# Substitutions in a minibinder against 7,8-dihydroneopterin aldolase

The binder covers a surface of 7,8-dihydroneopterin aldolase made up of exposed strands, a short helix and the neighbouring loops. The target is a folate biosynthesis enzyme from Gammaproteobacteria, and the binder is a 71-residue miniprotein that lays two helices against it.

Target sequence: MDKLQIAGLRVSAVIGVHAWERQLRQPLLIDLSLEMDATAAAASDQIDDALDYGAVARRVTELIETSSFQLIETLAESIASTVLDEFAPASITVKIDKPGAVPRAQGVSIEIKRS

Starting binder sequence: SERERQRLKTIIELVEDQLIDMRALLAELKAAGDPSLAKEIAELEEGIRNYEARLEYLKEQLAEVERRMRQ

Backbone model:
Amino acid sequence: MDKLQIAGLRVSAVIGVHAWERQLRQPLLIDLSLEMDATAAAASDQIDDALDYGAVARRVTELIETSSFQLIETLAESIASTVLDEFAPASITVKIDKPGAVPRAQGVSIEIKRS
Amino acid sequence: SERERQRLKTIIELVEDQLIDMRALLAELKAAGDPSLAKEIAELEEGIRNYEARLEYLKEQLAEVERRMRQ
């Protein structure tokens, strides 16, 4: 199974539990890895035969920018289910990096895989 | 690696821009003079300190990556 990766997607979101986090958008870095079969696109050199990674990036950006989840776990799950439903890759891995220091260096990023 | 260098530079820029926004919000909250905002102000002050600490760490990591790439 081939992989298509969208690395370092920069998106601003309302995310977190603190009052200031509900008022400010915070930057997130998103990495997406989609398992798929690239054979037809490689043979035809036609965009219609390829997984449209531009559309994936735009849809994920829109989802994040209009979301207001508290937890990055919930956001990651929402991204994964949306991409699976709308683009039908064989699987998706979503990594969300929420910049900023957390006391005792806990949980600033999550990575999930769904199929 | 060049990929690691670029990712660090991107994160540093995002954290720096976020700190600008956080400090502006803090000034606005303090200027309101509203005692009911005390908890929000304290939480934001802690958030700023955490972002500042991570920024310092990221800059050191970037410097280390750049040193390795030159030698």

All structures and changes in binding here come from computation, and none has been measured. Each step makes one substitution in the parent, meaning the best binder design up to that point.

## Step 1: p.Asp21Leu

Asp21, on binder helix 1, only grazes target Leu24. With p.Asp21Leu, the modelled complex seems just as tightly bound. The leucine packs against Leu24, binder Glu43 gains a backbone hydrogen bond to target Trp20, and binder Arg54 meets target Gly107. These additions bring no evident benefit, and the parent stays.

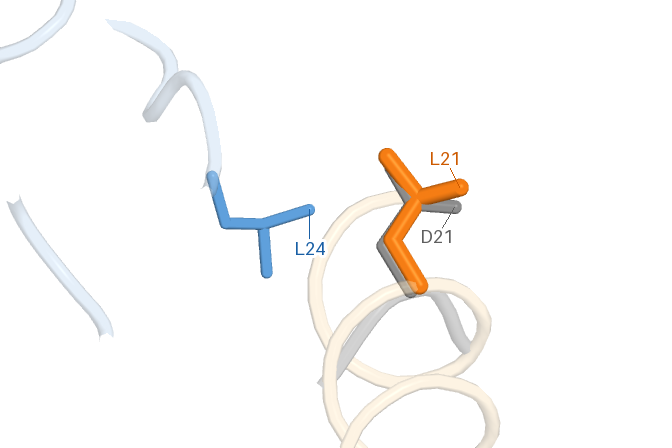
The p.Asp21Leu site beside target Leu24, with the old side chain in gray, the new one in orange and the target in blue. Dashes in these pictures mark polar contacts in a single prediction; only those that persist from model to model count as bonds in the text.

## Step 2: p.Leu14Tyr

Leu14, on helix 1, rests against target strand residues Pro27 and Leu29. Following p.Leu14Tyr, the binder is predicted to bind as tightly as the parent. Tyrosine keeps Pro27 and hydrogen bonds to target Ser12, but the Leu29 contact goes, as does the salt bridge from binder Arg7 to target Asp31. Gains and losses may cancel, and Leu14 is retained.

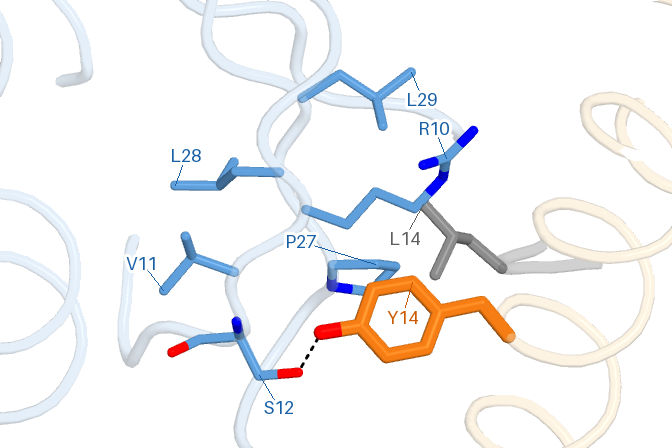
The p.Leu14Tyr site with target Ser12, Pro27 and Leu29.

## Step 3: p.Tyr51His

Tyr51, on helix 2, lies against target Gly100 and hydrogen bonds to target Gln26 and the Pro99 backbone. The binder is modified through p.Tyr51His, and its predicted affinity rises. Histidine keeps the Gly100 packing but neither hydrogen bond, so the contacts do not explain the gain. A smaller ring may sit more comfortably against this loop. His51 is carried forward.

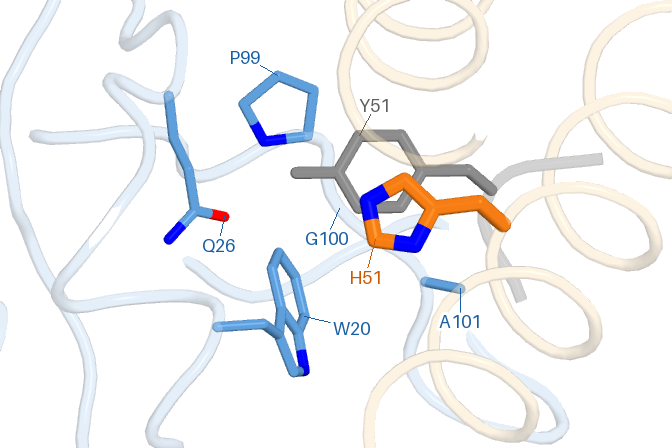
The p.Tyr51His site with target Gln26, Pro99 and Gly100.

## Step 4: p.Leu44Ser

Leu44, on helix 2, packs against Trp20 of the target's short helix. With p.Leu44Ser, the modelled complex seems more loosely bound. Serine hardly reaches the indole ring. Some contacts form nearby, including binder His51 with Trp20, but binder Arg7 and Thr10 lose target Asp31 and Arg10, respectively. Removing nonpolar cover from the tryptophan probably unsettles the wider interface. Leu44 stays.

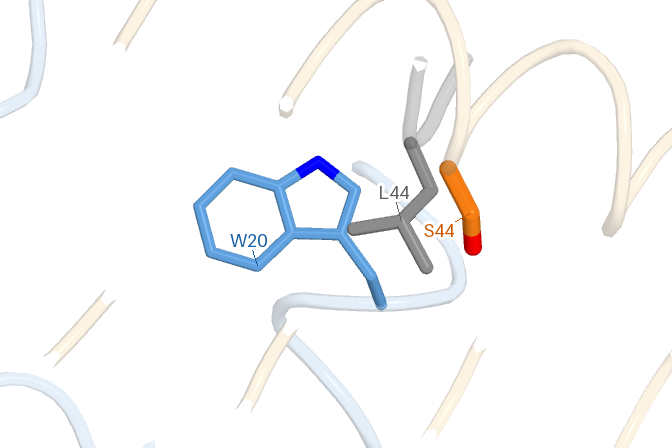
The p.Leu44Ser site beside target Trp20.

## Step 5: p.Gln18Phe

Gln18, on helix 1, contacts target Gln26 and Pro27. Following p.Gln18Phe, the binder is expected to bind more tightly. Phenylalanine keeps both partners and adds target Trp20 and Leu24. Binder Glu40 also meets Trp20, and binder Glu43 hydrogen bonds to target His18. The aromatic ring likely fills this largely nonpolar patch better than an amide does. This variant becomes the parent.

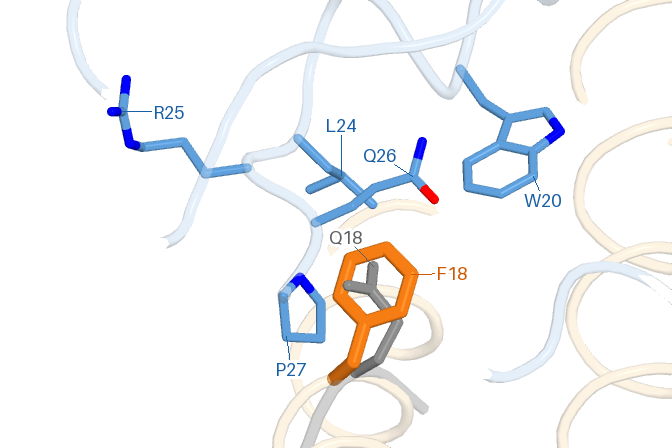
The p.Gln18Phe site among target Trp20, Leu24, Gln26 and Pro27.

## Step 6: p.Val15Leu

Val15, on helix 1, touches target Pro99. The binder is altered through p.Val15Leu, and its computed affinity holds steady. Leucine touches the same proline, while binder Phe18 picks up target Arg25. Valine appears large enough for this contact and is kept.

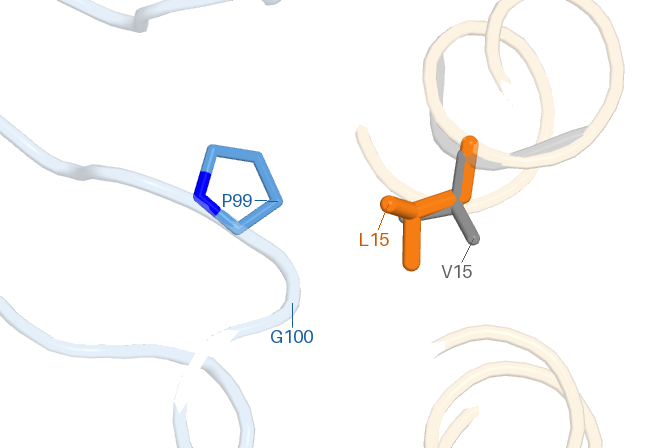
The p.Val15Leu site with target Pro99 and Gly100.

## Step 7: p.Arg54Ser

In the parent, Arg54 on helix 2 lies against target Gln106 and hydrogen bonds to its backbone. With p.Arg54Ser, the modelled complex seems far more tightly bound. Serine contacts target Gly100 and hydrogen bonds to the backbone of target Ala105. Binder Tyr57 gains target Arg104, although binder Arg7 leaves target Leu29. A short side chain probably lets the helix settle against the loop, and removing a positive charge near Arg104 may help. Ser54 is carried forward.

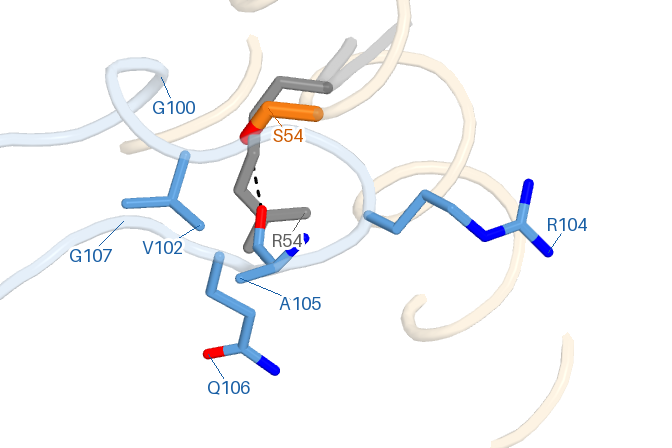
The p.Arg54Ser site with target Gly100, Arg104, Ala105 and Gln106.

## Step 8: p.Arg3Pro

Arg3, at the start of helix 1, has no lasting contact with the target. Following p.Arg3Pro, binding is predicted to match the parent's. Proline makes no steady contact either, and is probably tolerated because a helix's first turn does not need its backbone amide as a hydrogen bond donor. Arg3 stays.

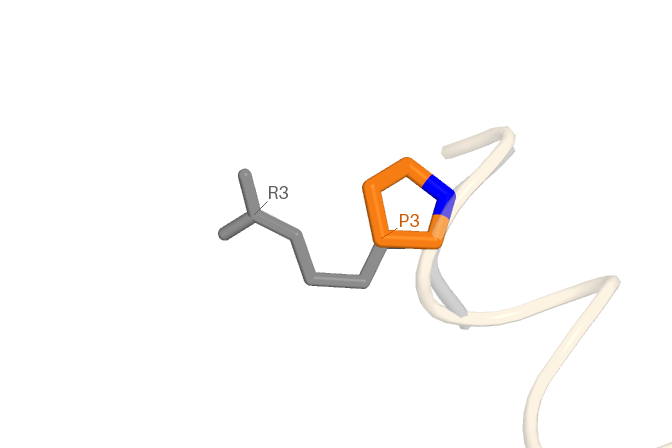
The p.Arg3Pro site, with no target residue near enough to draw.

## Step 9: p.Leu8Thr

Leu8, on helix 1, brushes target Gln106. The change comes through p.Leu8Thr, and predicted affinity stays level. Threonine has no stable target partner, and the salt bridge from binder Glu13 to target Arg10 disappears. Neither lost contact seems to contribute much. The parent is unchanged.

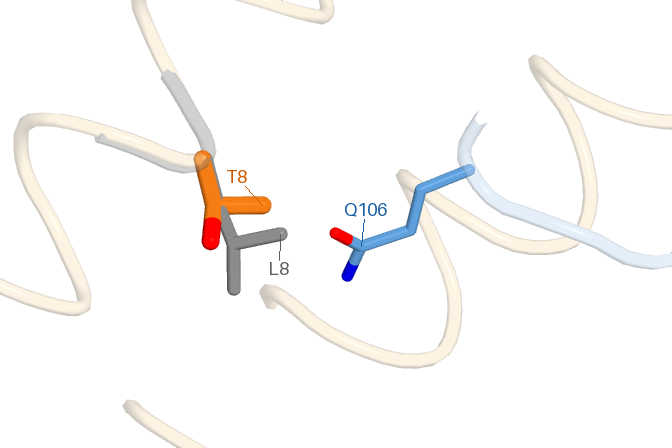
The p.Leu8Thr site near target Gln106.

## Step 10: p.Ile11Lys

Ile11, on helix 1, sits against target Leu29. With p.Ile11Lys, the modelled complex seems more tightly bound. Lysine packs along target Leu29 and Pro99, forms a salt bridge with target Asp97 and hydrogen bonds to the backbone of target Gln106. Binder Arg7, Leu8 and Val15 also gain packing. Lysine likely suits the site because its methylenes preserve the nonpolar contact while its amine reaches polar partners. Lys11 joins the parent.

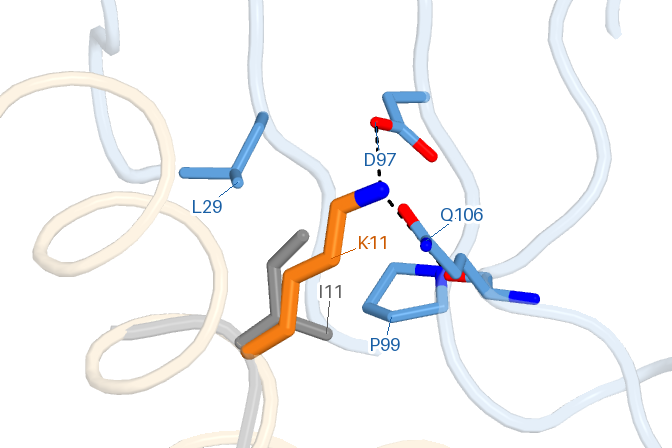
The p.Ile11Lys site among target Leu29, Asp97, Pro99 and Gln106.

## Step 11: p.Gln61Thr

Gln61, on helix 2, only skims target Gln106. Following p.Gln61Thr, the binder is expected to bind as tightly as the parent. Threonine is similarly peripheral, which may explain the result, although a backbone hydrogen bond between binder His51 and target Gly100 is lost. Gln61 is retained.

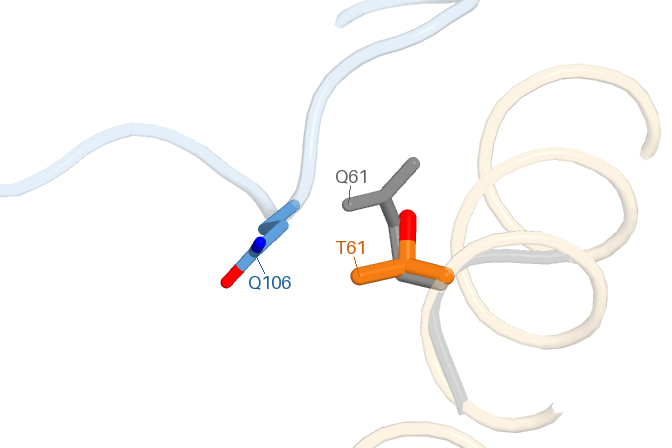
The p.Gln61Thr site near target Gln106.

## Step 12: p.Met22Leu

Met22, on helix 1, leans on target Trp20. The binder is modified through p.Met22Leu, and its computed affinity holds steady. Leucine contacts target Trp20 and Leu24. Binder Glu43 gains a backbone hydrogen bond to Trp20, while it and binder Glu40 lose some packing. Either hydrophobic side chain appears adequate, and Met22 stays.

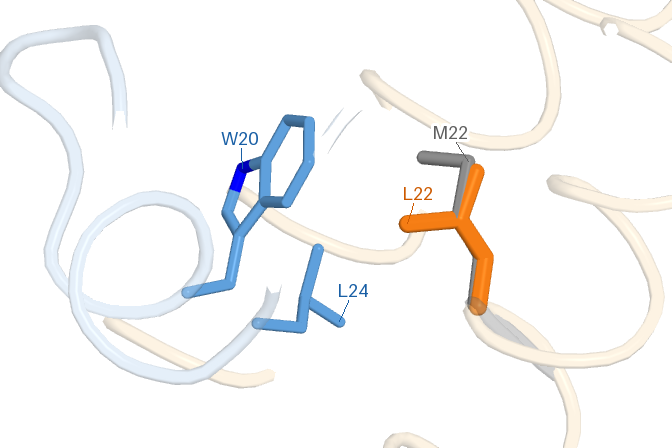
The p.Met22Leu site with target Trp20 and Leu24.

## Step 13: p.Glu43Asp

Glu43, on helix 2, touches target His18 and hydrogen bonds to it. With p.Glu43Asp, the modelled complex seems just as tightly bound. The shorter aspartate gives up His18 and makes a backbone hydrogen bond to target Trp20, suggesting that the His18 contact is dispensable. The parent stands.

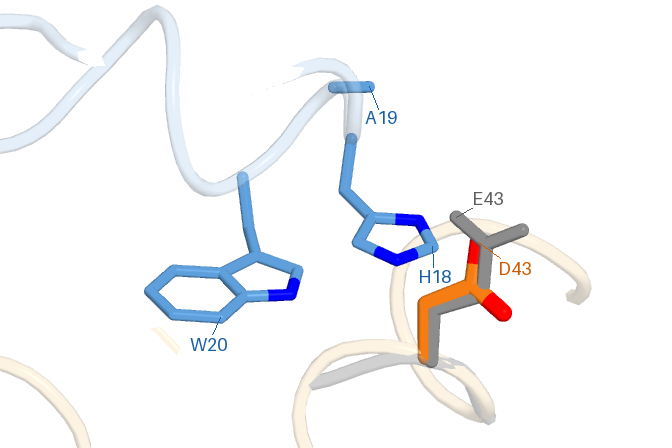
The p.Glu43Asp site with target His18, Ala19 and Trp20.

## Step 14: p.Ser54Ala

Ser54, on helix 2, contacts target Gly100 and hydrogen bonds to the backbone of target Ala105. Following p.Ser54Ala, the binder is predicted to bind as tightly as before. Alanine keeps Gly100 but loses the hydrogen bond, and binder Val15 parts from Gly100. The advantage over arginine therefore probably comes from shedding bulk or charge, with little owed to the hydroxyl. Ser54 is kept.

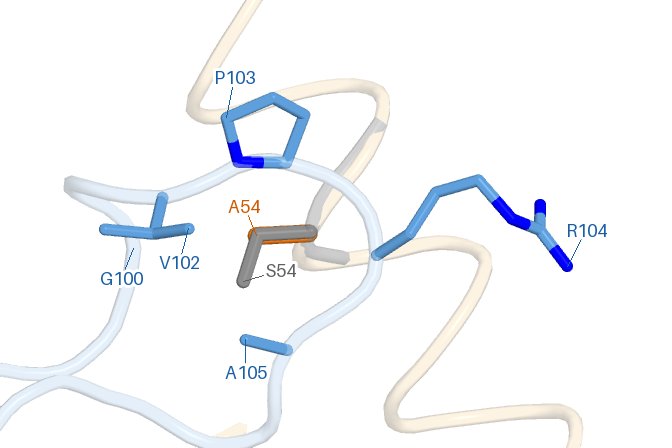
The p.Ser54Ala site with target Gly100 and Ala105.

## Step 15: p.Leu8Met

Leu8, on helix 1, now packs against target Gln106. The binder is altered through p.Leu8Met, and its predicted affinity is about the same. Methionine makes only glancing contact with Gln106, again suggesting that this packing matters little. Leu8 stays.

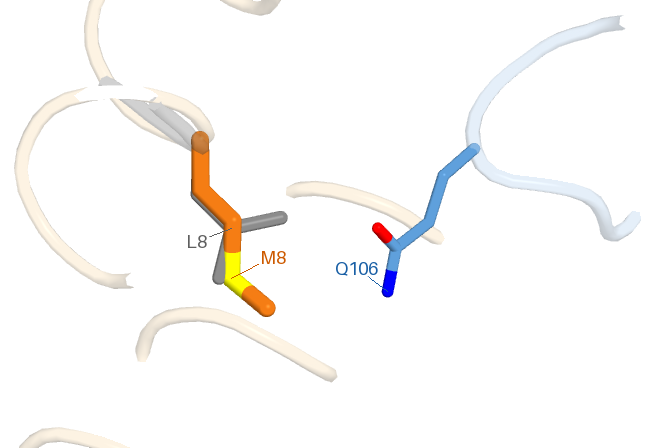
The p.Leu8Met site near target Gln106.

## Step 16: p.Glu13Leu

Glu13, on helix 1, forms a salt bridge with target Arg10. With p.Glu13Leu, the modelled complex seems no more or less tightly bound. Leucine finds no lasting target contact. The ion pair may be worth little because water competes for both charges. Glu13 is retained.

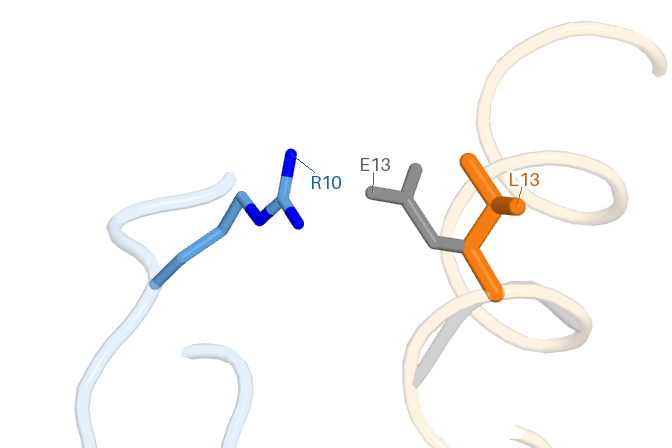
The p.Glu13Leu site near target Arg10.

## Step 17: p.Ala53Trp

Ala53, on helix 2, touches Pro103 in the target loop. Following p.Ala53Trp, binding is expected to match the parent's. Tryptophan still contacts only Pro103, and binder Val15 loses target Gly100. The large ring apparently finds little extra surface to cover, and Ala53 stays.

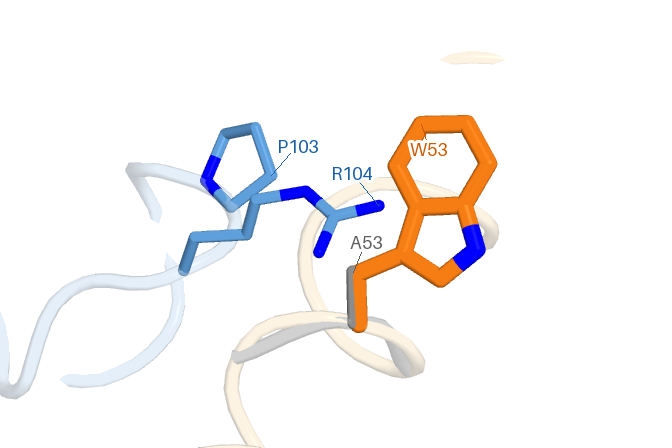
The p.Ala53Trp site with target Pro103 and Arg104.

## Step 18: p.Glu13His

The parent's Glu13 still pairs with target Arg10. The change comes through p.Glu13His, and computed affinity holds steady. Histidine scarcely reaches the arginine. As with leucine, the salt bridge appears optional, and the parent is unchanged.

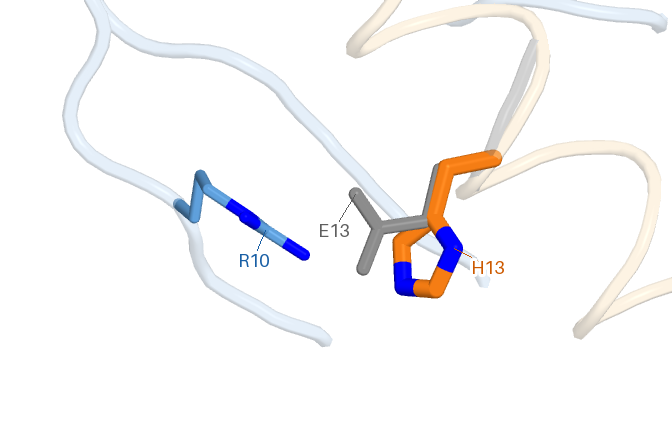
The p.Glu13His site near target Arg10.

## Step 19: p.Glu43Val

The parent's Glu43 lies against target His18 and hydrogen bonds to it. With p.Glu43Val, the modelled complex seems just as tightly bound. Valine keeps the packing without the hydrogen bond, and binder Glu40 loses target Trp20. Together with aspartate, this points to a permissive position. Glu43 stays.

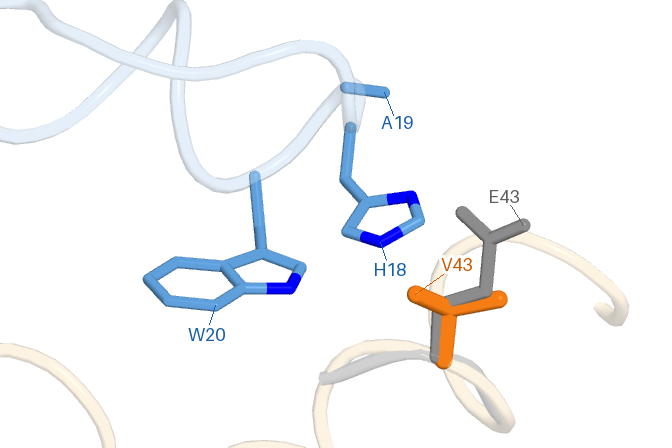
The p.Glu43Val site with target His18, Ala19 and Trp20.

## The resulting design

The best design combines p.Ile11Lys, p.Gln18Phe, p.Tyr51His and p.Arg54Ser. It is predicted to bind far better than the starting binder, and its interface is modelled with confidence.

Final binder sequence: SERERQRLKTKIELVEDFLIDMRALLAELKAAGDPSLAKEIAELEEGIRNHEASLEYLKEQLAEVERRMRQ

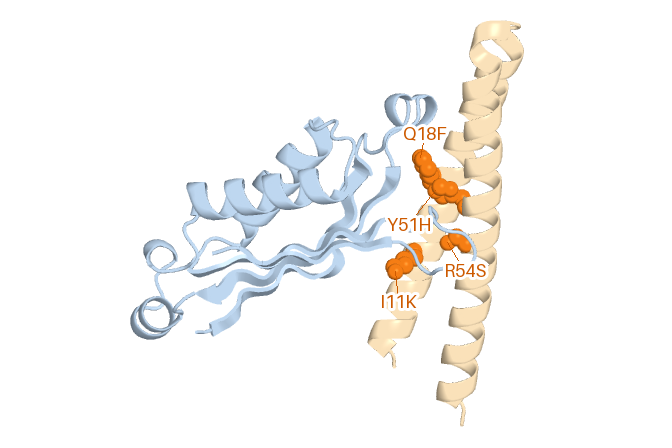
The whole final complex, with the target in pale blue, the binder in pale orange and the side chains that differ from the start as orange spheres.

## What this target wants from a binder

The predictions favor hydrophobic cover around target Trp20, Leu24 and Pro27. An aromatic ring at binder position 18 spans this patch, with binder Leu14, Met22, Leu25 and Leu44 around it. Position 22 accepts leucine as readily as methionine.

Along the strands, they favor long, positively charged side chains that cross target Leu29 to reach acidic partners. Binder Lys11 pairs with target Asp97 and outperforms isoleucine. Binder Arg7 pairs with target Asp31 and Asp97 in the final model, although no substitution tests it directly.

Against the target loop from Pro99 to Gln106, they favor modest size: histidine over tyrosine at binder position 51, and serine or alanine at 54. The substitutions tried at binder positions 3, 8, 13, 14, 15, 21, 43, 53 and 61 make little difference, even where they add a hydrogen bond or remove a salt bridge. The choices the predictions most clearly disfavor are a long, charged arginine at position 54 and a small polar serine in place of the leucine that covers target Trp20 from position 44.